# Antibody Fv design against an Alcaligenaceae Rha family regulator

A tryptophan sat in one of the helices of this binding site, with a lysine and an arginine close by in sequence and a glutamate-rich stretch alongside. The target was an Rha family transcriptional regulator from Alcaligenaceae, possibly just one domain of it, and the binder was an antibody Fv. All structures and binding effects described here were computed, and none was measured.

Target sequence: MHDSKLIDALGGTVEVAELCELTTGAVSQWRINGIPKGWKRFFRSHRPDVYQAWEGSMLPSQTMGPPAAGRNHA

Starting design: VH: QVQLKESGPGLVQPSQTLSLTCTVSGFSLTKHSVNWVRQATGRGLEWMGGVMRKGVEVYNSALKSRLTITRDTSKSQVFLKMHSLQSEDTATYYCARLPPRGQDRKTGNYAWGQGTTVTVSS VL: DIQMTQSPASLSASLGETVTIECRASEDIDDDLAWYQQKPGKSPQLLIYNADNLHTGVPSRFSGSGSGTQYSLKINSLQSEDVASYFCQHYFALPYTFGGGTKLELK

Folding the sequences together gives this model.
């Protein structure tokens, strides 16, 4: 699930759960079912650098250069 | 249990800065978000902003240019500072522990303070 | 911003009746919806969160339902202490917004 990679980029299940005031179980379910749209909007606003890098890594035609650019930044 | 209490001046003049304090007990600011909500007489409730458990500040964009929310976790206090008051800012101001975004099966202890009335008189 | 439209604005009912208050969101809020009770001169008190979860200590005659953009608060067997204003609020995305309220009175 591509949303699982965003959770990792934000610092992983425990860190995201702490930020969101949710259980780690709830955030683990996001890896399976997707991040709720309201939380995605928050992450885009709160961590735009992380969100944009993740968003760019998902689209096959989006990079003009080597694919490594969006991977090891957080 | 979970309690929140607002304090600050009741009467301010236009163009002045409002400073309010929310003192919390029964929970830690490092574990729970606190929000500010206001209610004008005869008008609805308006979410102003808040501070999340990690210290992330969030603001209603309509107020962001003149609003600052901060906290002191060691004193269990959350602060609201709002510049350039207008008569439209006359309201009861609440701090509250509101439900978090997203589904969660855990029961929560969510509560509002009793409110503090602020009158902006011209 | 997500707008919350609440109806009716006021409501009169007799003791023992069942009443329903409606709340419509301008977009899907994924059950991130709370209901509050506010008695005259008091602060709001949480009744329901996540659309249908009863907050601790709230009588079971209160119930919430709905999904997507349409939500309801139901009060079975109305009691005199239920005279209050009721507000819905979403917390799906920032800013959080509230419905305009429903004032409930006894006949």
């Amino acid at each position: 699930m591509h949303d699982s990679k965003l959770i990792d980029a934000l610092g992983g299940t425990v860190e995201v759960a702490e930020l969101c005031e949710l259980t780690t179980g709830a955030v683990s379910q996001w890896r399976i079912n997707g991040i709720p749209k309201g939380w995605k909007r928050f992450f885009r606003s709160h961590r735009p650098d992380v969100y944009q890098a993740w968003e760019g890594s998902m689209l096959p035609s989006q990079t003009m250069g080597p694919p490594a650019a969006g991977r090891n930044h957080a | 249990q979970v309690q929140l209490k607002e304090s600050g001046p009741g009467l301010v003049q236009p163009s002045q800065t409002l400073s309010l304090t929310c003192t919390v007990s029964g929970f830690s600011l490092t574990k729970h978000s606190v929000n500010w909500v206001r209610q004008a007489t005869g008008r609805g409730l308006e979410w102003m902003g808040g501070v999340m458990r990690k210290g992330v500040e969030v603001y209603n964009s309509a107020l962001k240019s003149r609003l600052t929310i901060t906290r002191d976790t060691s004193k269990s206090q959350v602060f609201l500072k709002m510049h350039s008051l207008q008569s439209e800012d006359t309201a009861t101001y609440y701090c509250a522990r509101l439900p978090p975004r997203g589904q969660d099966r855990k029961t929560g202890n969510y509560a509002w303070g009793q409110g503090t009335t602020v009158t902006v008189s011209s | 911003d997500i707008q919350m439209t609440q109806s009716p604005a006021s409501l009169s009912a007799s003791l023992g009746e069942t009443v329903t208050i409606e709340c419509r969101a301008s977009e899907d809020i994924d059950d991130d919806l709370a209901w509050y009770q506010q008695k005259p001169g008091k602060s709001p008190q949480l009744l329901i969160y996540n659309a249908d979860n009863l907050h601790t200590g709230v009588p079971s005659r209160f119930s919430g339902s709905g999904s997507g953009t349409q939500y309801s608060l139901k009060i079975n067997s109305l009691q005199s202490e239920d005279v209050a204003s009721y507000f819905c609020q979403h917390y799906f995305a920032l800013p959080y917004t509230f419905g305009g309220g429903t004032k409930l009175e006894l006949k």

Residues are numbered sequentially along each chain, without an antibody numbering scheme. Binder residues are marked heavy-chain or light-chain, and all others, such as that tryptophan, Trp39, belong to the target. A script chose each substitution and applied it to the best design so far.

## 1. Light-chain F92T

With light-chain F92T in place, the starting design remained the better predicted binder. The phenylalanine, in CDR-L3, had rested against Lys37 and Gly38, whereas the threonine variant could not be placed reliably on the target. A short polar side chain probably could not replace the ring's broad nonpolar surface.

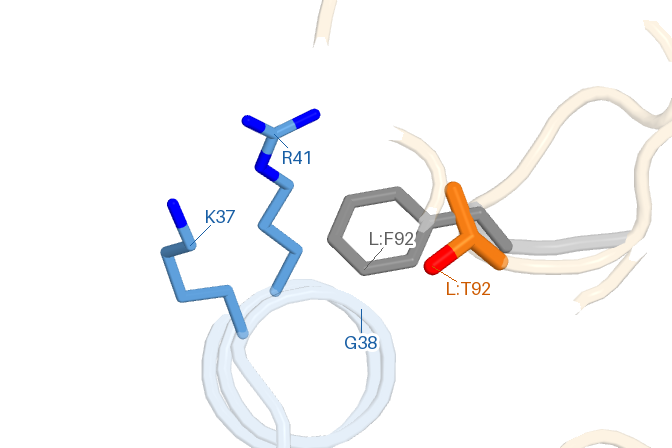
Light-chain F92T beside target Lys37, Gly38 and Arg41, with the variant laid onto the earlier pose, the old side chain gray, the new one orange and target residues blue. Only one of the repeated predictions is pictured each time, with dashes for its possible hydrogen bonds; the text counts only contacts that most of the models share.

## 2. Heavy-chain K54E

In the computational screen, heavy-chain K54E was predicted to weaken binding greatly. The CDR-H2 lysine had formed a salt bridge with Glu15 and lain along Glu18 and Leu19. The glutamate variant gave no trustworthy binding arrangement, most likely because it brought a negative charge up to an already acidic helix.

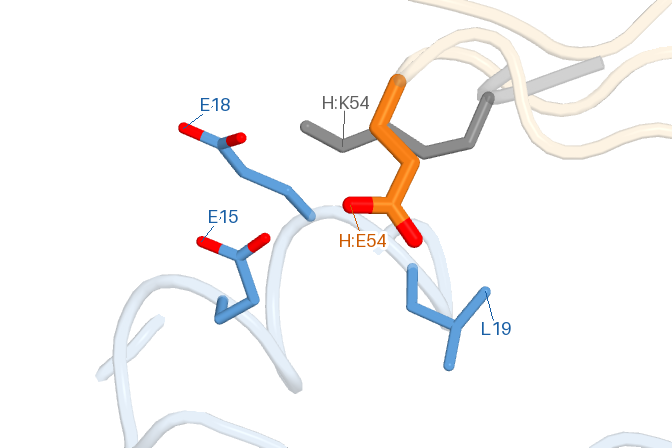
Heavy-chain K54E with target Glu15, Glu18 and Leu19.

## 3. Heavy-chain V58I

Following heavy-chain V58I, the modelled complex was more stable, and the substitution was kept. Valine and isoleucine at this CDR-H2 position both only grazed Phe42, so the local contacts did not explain the gain. Nearby, the salt bridge to Glu18 passed from heavy-chain Arg53 to heavy-chain Lys54, which may reflect a small settling of the loop.

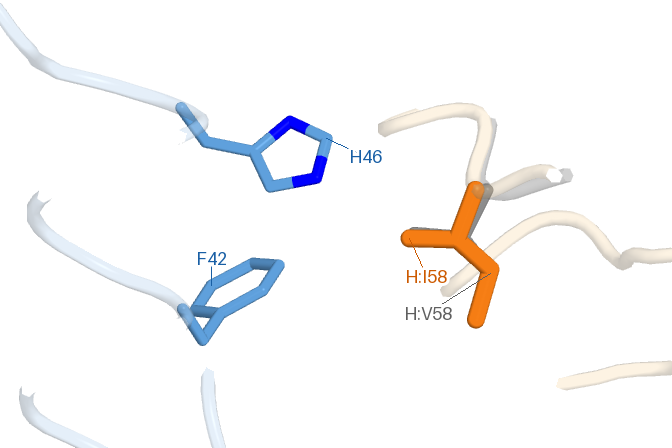
Heavy-chain V58I with target Phe42 and His46.

## 4. Heavy-chain R53D

Heavy-chain R53D pushed predicted binding sharply downward. The CDR-H2 arginine had hydrogen-bonded to the backbone of Glu18 and leaned against Glu18 and Glu21. With aspartate, the placement of the antibody became uncertain. Repulsion between the new carboxylate and those glutamates was the likely cause.

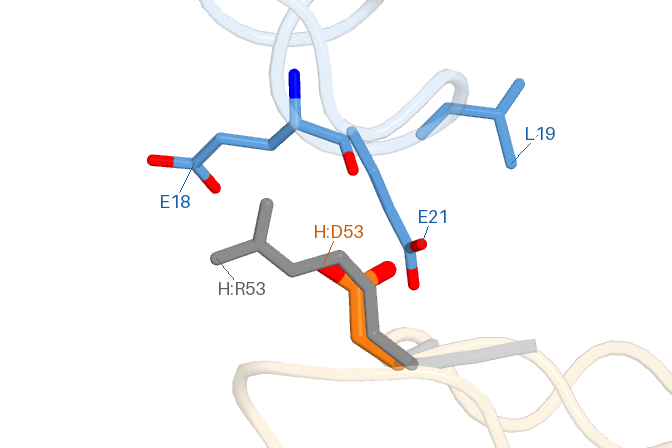
Heavy-chain R53D with target Glu18, Leu19 and Glu21.

## 5. Light-chain A93D

For the light-chain A93D variant, predicted affinity rose relative to the best design so far, and it was carried forward. The CDR-L3 alanine had only brushed Arg41, while the aspartate lay against it and formed a salt bridge. This part of the target was basic, so an acidic side chain plausibly supplied a partner that a methyl group could not.

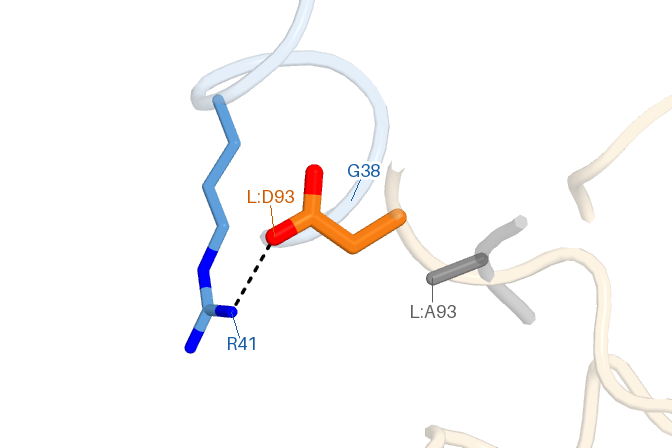
Light-chain A93D with target Gly38 and Arg41.

## 6. Heavy-chain R53S

Once heavy-chain R53S was made, the best design so far was outperformed as a predicted binder, and the serine stayed. It preserved the arginine's hydrogen bond to the Glu18 backbone and added hydrogen bonds to Glu21, including through backbone. Heavy-chain His32 let go of Glu21, while heavy-chain Asp104 gained a hydrogen bond to Thr23.

Position 53 evidently did not need a positive charge. A small neutral hydroxyl seemed able to approach the glutamates closely without the repulsion that aspartate would face.

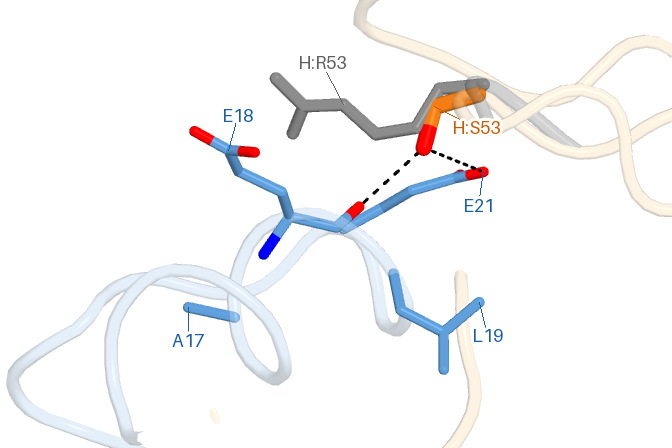
Heavy-chain R53S with target Ala17, Glu18, Leu19 and Glu21.

## 7. Heavy-chain Q103R

The screen predicted that heavy-chain Q103R would strengthen binding, and it was retained. The CDR-H3 glutamine had made no lasting contact with the target, and the arginine only skimmed Ala26. Heavy-chain Lys106 also came to rest against Thr23. The benefit may have come indirectly through the loop's shape, but these contacts left the cause unclear.

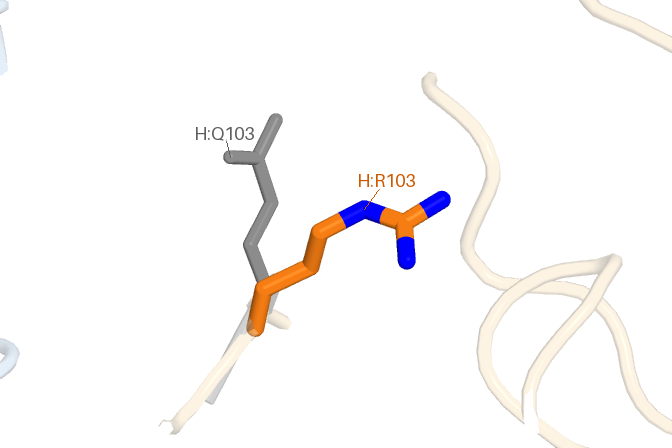
Heavy-chain Q103R, with no target residue close enough to be drawn.

## 8. Heavy-chain G102D

After heavy-chain G102D, the computed complex was less stable. The CDR-H3 glycine had lightly touched Leu22 and Trp39, and the aspartate made firmer contact with Leu22. However, heavy-chain Asp104 lost its own contact with Leu22 and its hydrogen bonds to Thr23. Adding a side chain here probably displaced a more useful neighbour, and it also set a charge against a nonpolar residue.

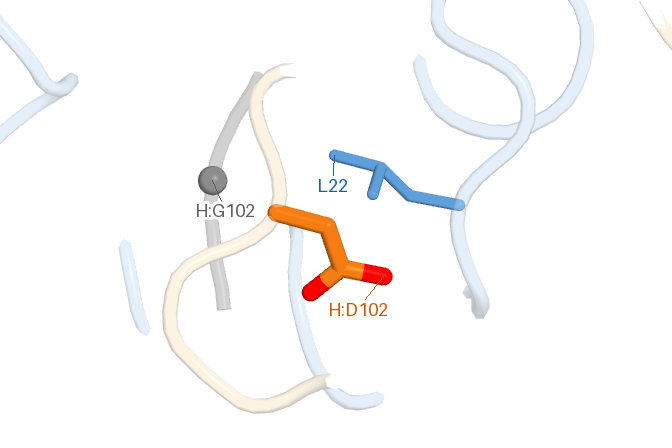
Heavy-chain G102D with target Leu22.

## 9. Heavy-chain S33R

Heavy-chain S33R moved predicted binding downward. The CDR-H1 serine had hydrogen-bonded to Glu21 through both backbone and side chain. Arginine kept the backbone bond, lay against Glu21 and formed a salt bridge with it, while heavy-chain Asp104 slipped off Ala26. The charge pairing apparently did not make up for the added bulk where a small donor already fitted.

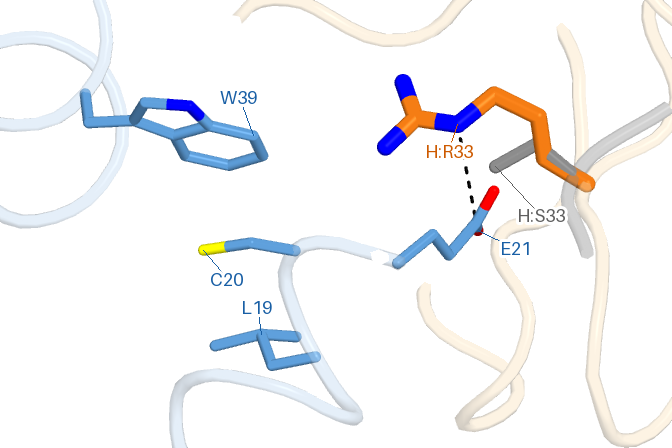
Heavy-chain S33R with target Leu19, Cys20, Glu21 and Trp39.

## 10. Heavy-chain K54D

For the heavy-chain K54D variant, predicted affinity fell steeply. The lysine had by then been forming salt bridges with Glu15 and Glu18. Aspartate lost these, stayed against Leu19 and hydrogen-bonded to His46.

Heavy-chain Met52 also left Trp39, and heavy-chain Ser53 loosened its hold on Glu21. New contacts elsewhere, including heavy-chain His32 with Glu21, did not compensate. Together with K54E, this suggested that the acidic helix disfavored a negative charge here at either side-chain length.

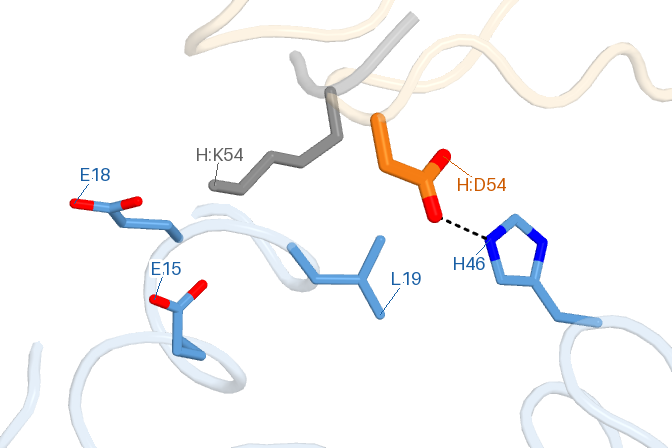
Heavy-chain K54D with target Glu15, Glu18, Leu19 and His46.

## 11. Heavy-chain P100T

With heavy-chain P100T, the best design so far remained much the better predicted binder. The CDR-H3 proline had only grazed Cys20, Glu21 and Leu22, and threonine made no consistent contact. The larger losses lay elsewhere: heavy-chain Ser53 and Lys54 lost their polar links to Glu18, and heavy-chain Arg101 lost its backbone hydrogen bond to Trp39. Proline restricts the backbone, so it probably served by holding the loop in shape.

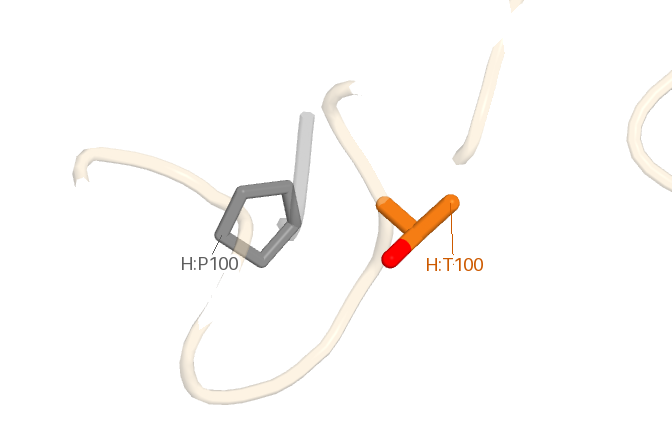
Heavy-chain P100T, with the earlier binder laid onto the new pose and no target residue close enough to be drawn.

## 12. Heavy-chain D104F

In the screen, heavy-chain D104F was predicted to weaken binding. The CDR-H3 aspartate had nestled against Leu22, Thr23 and Ala26, hydrogen-bonding to both the backbone and side chain of Thr23. Phenylalanine retained only the contact with Leu22. Its ring could not reproduce those hydrogen bonds, which seemed to matter more here than added nonpolar surface.

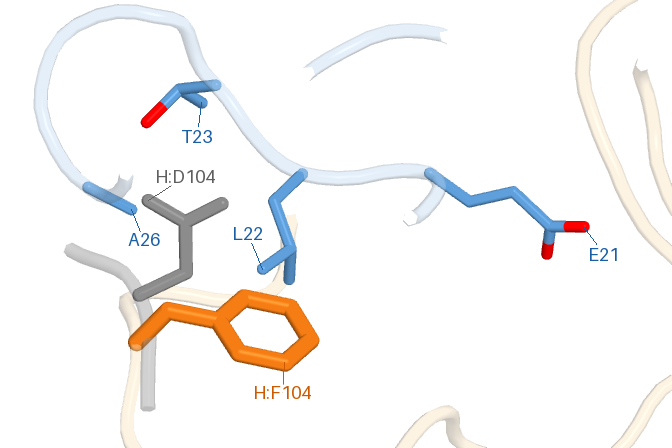
Heavy-chain D104F with target Glu21, Leu22, Thr23 and Ala26.

## 13. Light-chain F92H

Following light-chain F92H, the modelled complex was less stable. The phenylalanine had covered Lys37, Gly38 and Arg41, whereas histidine only brushed Pro36 and Trp39, and the antibody sat differently on the target. Heavy-chain Met52 left Trp39 and met Cys20 and Glu21, and heavy-chain Lys54 lost its salt bridge to Glu15. A smaller, more polar ring appeared unable to hold the original arrangement.

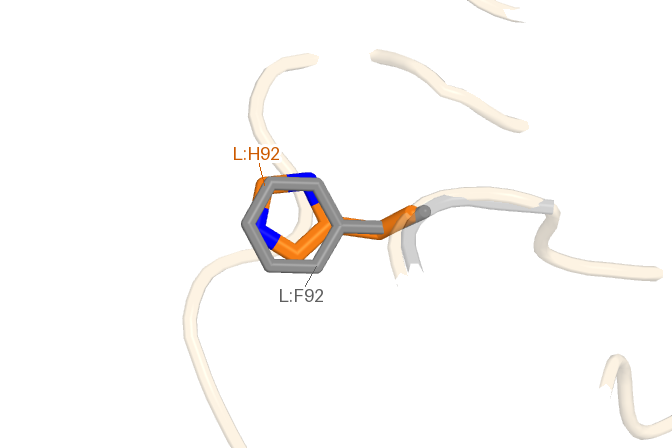
Light-chain F92H, with the earlier binder laid onto the new pose and no target residue close enough to be drawn.

## 14. Light-chain F92Y

Light-chain F92Y pushed predicted binding downward. Tyrosine lay against Pro36 instead of the phenylalanine's Lys37, Gly38 and Arg41, and the antibody again changed position. Heavy-chain Val56 and Ile58 gained contact with Phe42, but heavy-chain Ser53 lost its hydrogen bond to Glu18 and heavy-chain Lys54 its salt bridge to Glu15. Since threonine, histidine and tyrosine all add polarity, the position probably suited a wholly nonpolar ring.

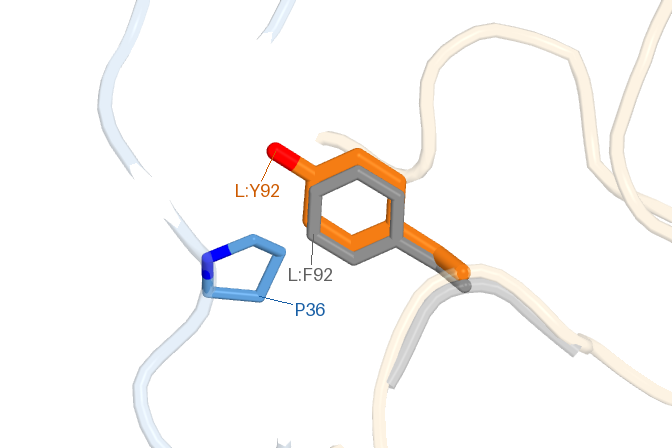
Light-chain F92Y with target Pro36, the earlier binder laid onto the new pose.

## 15. Heavy-chain R101Q

For the heavy-chain R101Q variant, predicted affinity dropped far below that of the best design so far. The CDR-H3 arginine had lain along Gly38 and Trp39, with a backbone hydrogen bond to Trp39. Glutamine still touched Trp39 but lost that bond and the Gly38 contact.

Light-chain Glu27 switched from Arg41 to Lys37, heavy-chain Lys54 lost Glu15, and heavy-chain Asp104 lost its bond to the Thr23 backbone. The shorter, neutral side chain apparently anchored the interface less well.

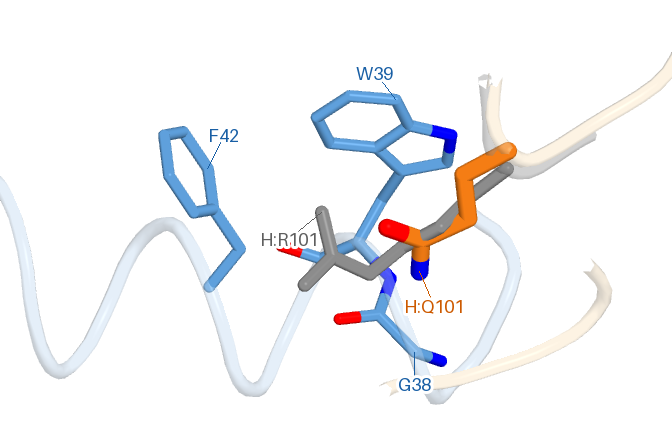
Heavy-chain R101Q with target Gly38, Trp39 and Phe42.

## 16. Light-chain D93E

With light-chain D93E, the best design so far was still the better predicted binder. Glutamate kept the salt bridge to Arg41 but lost the aspartate's close packing against it. The charge was unchanged, so the extra methylene probably made for a looser fit.

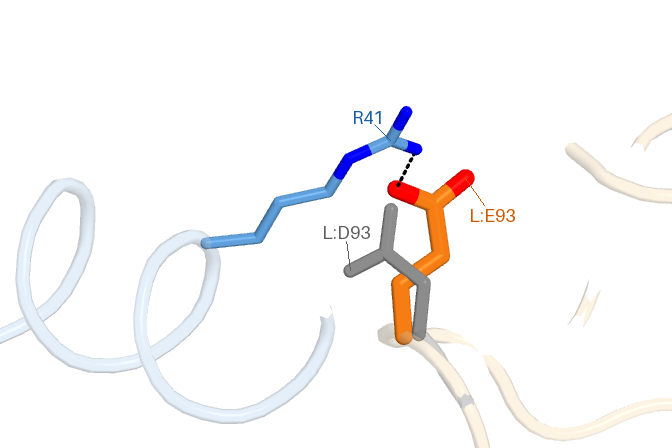
Light-chain D93E with target Arg41.

## 17. Heavy-chain R101M

The screen predicted weaker binding for heavy-chain R101M. Methionine preserved the arginine's contacts with Gly38 and Trp39, including the backbone hydrogen bond. Yet light-chain Glu27 again moved from Arg41 to Lys37, light-chain Asp28 lost its salt bridge to Lys37, and light-chain Phe92 left Gly38.

Methionine's long nonpolar chain may explain why it cost less than glutamine. Both replacements disturbed the light-chain contacts, suggesting that arginine's charged tip helped organize them.

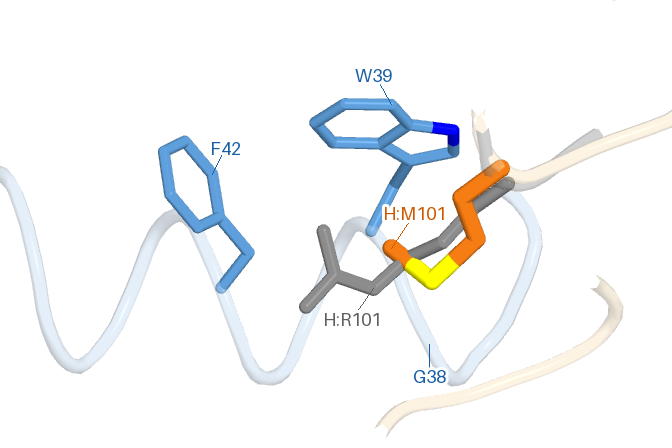
Heavy-chain R101M with target Gly38, Trp39 and Phe42.

## The best design and what the target favors

The best design overall came from trial 7 and carried heavy-chain R53S/V58I/Q103R with light-chain A93D. It was predicted to bind far better than the starting design, and its interface was modelled with confidence.

Final design: VH: QVQLKESGPGLVQPSQTLSLTCTVSGFSLTKHSVNWVRQATGRGLEWMGGVMSKGVEIYNSALKSRLTITRDTSKSQVFLKMHSLQSEDTATYYCARLPPRGRDRKTGNYAWGQGTTVTVSS VL: DIQMTQSPASLSASLGETVTIECRASEDIDDDLAWYQQKPGKSPQLLIYNADNLHTGVPSRFSGSGSGTQYSLKINSLQSEDVASYFCQHYFDLPYTFGGGTKLELK

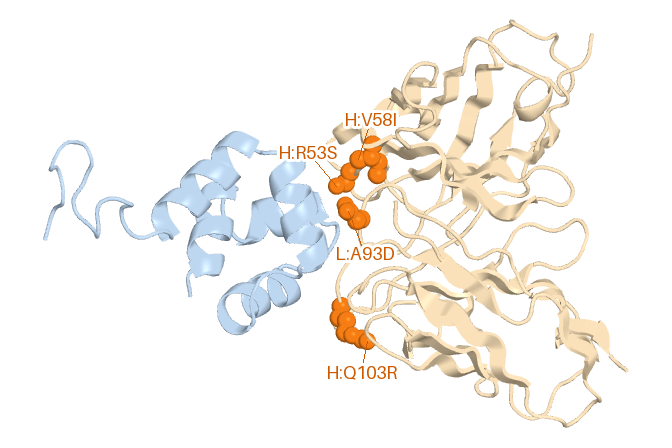
The whole final complex, with the target pale blue, the binder pale orange and the side chains that differ from the start as orange spheres.

On the acidic side of the site, the predictions favored heavy-chain Lys54 against Glu15 and Glu18, with small hydrogen-bonding serines at heavy-chain 33 and 53 around Glu21. On the basic side, they favored a short acid at light-chain 93 for Arg41 and phenylalanine at light-chain 92 across Lys37, Gly38 and Arg41. Light-chain Glu27 and Asp28 added salt bridges there, though neither was varied.

Trp39 was held by heavy-chain Arg101 and the unvaried heavy-chain Met52, while Thr23 suited the hydrogen-bonding heavy-chain Asp104. Heavy-chain Pro100 and Gly102 were preferred despite little direct contact, probably for loop shape. Heavy-chain Ile58 and Arg103 helped for less clear reasons.

The predictions argued most strongly against acids at heavy-chain 53 or 54, threonine in place of heavy-chain Pro100, and glutamine in place of heavy-chain Arg101. They also disfavored polar replacements at light-chain 92, a longer acid at light-chain 93, and added bulk at heavy-chain 33, 102 or 104, even where it brought a new salt bridge or closer contact.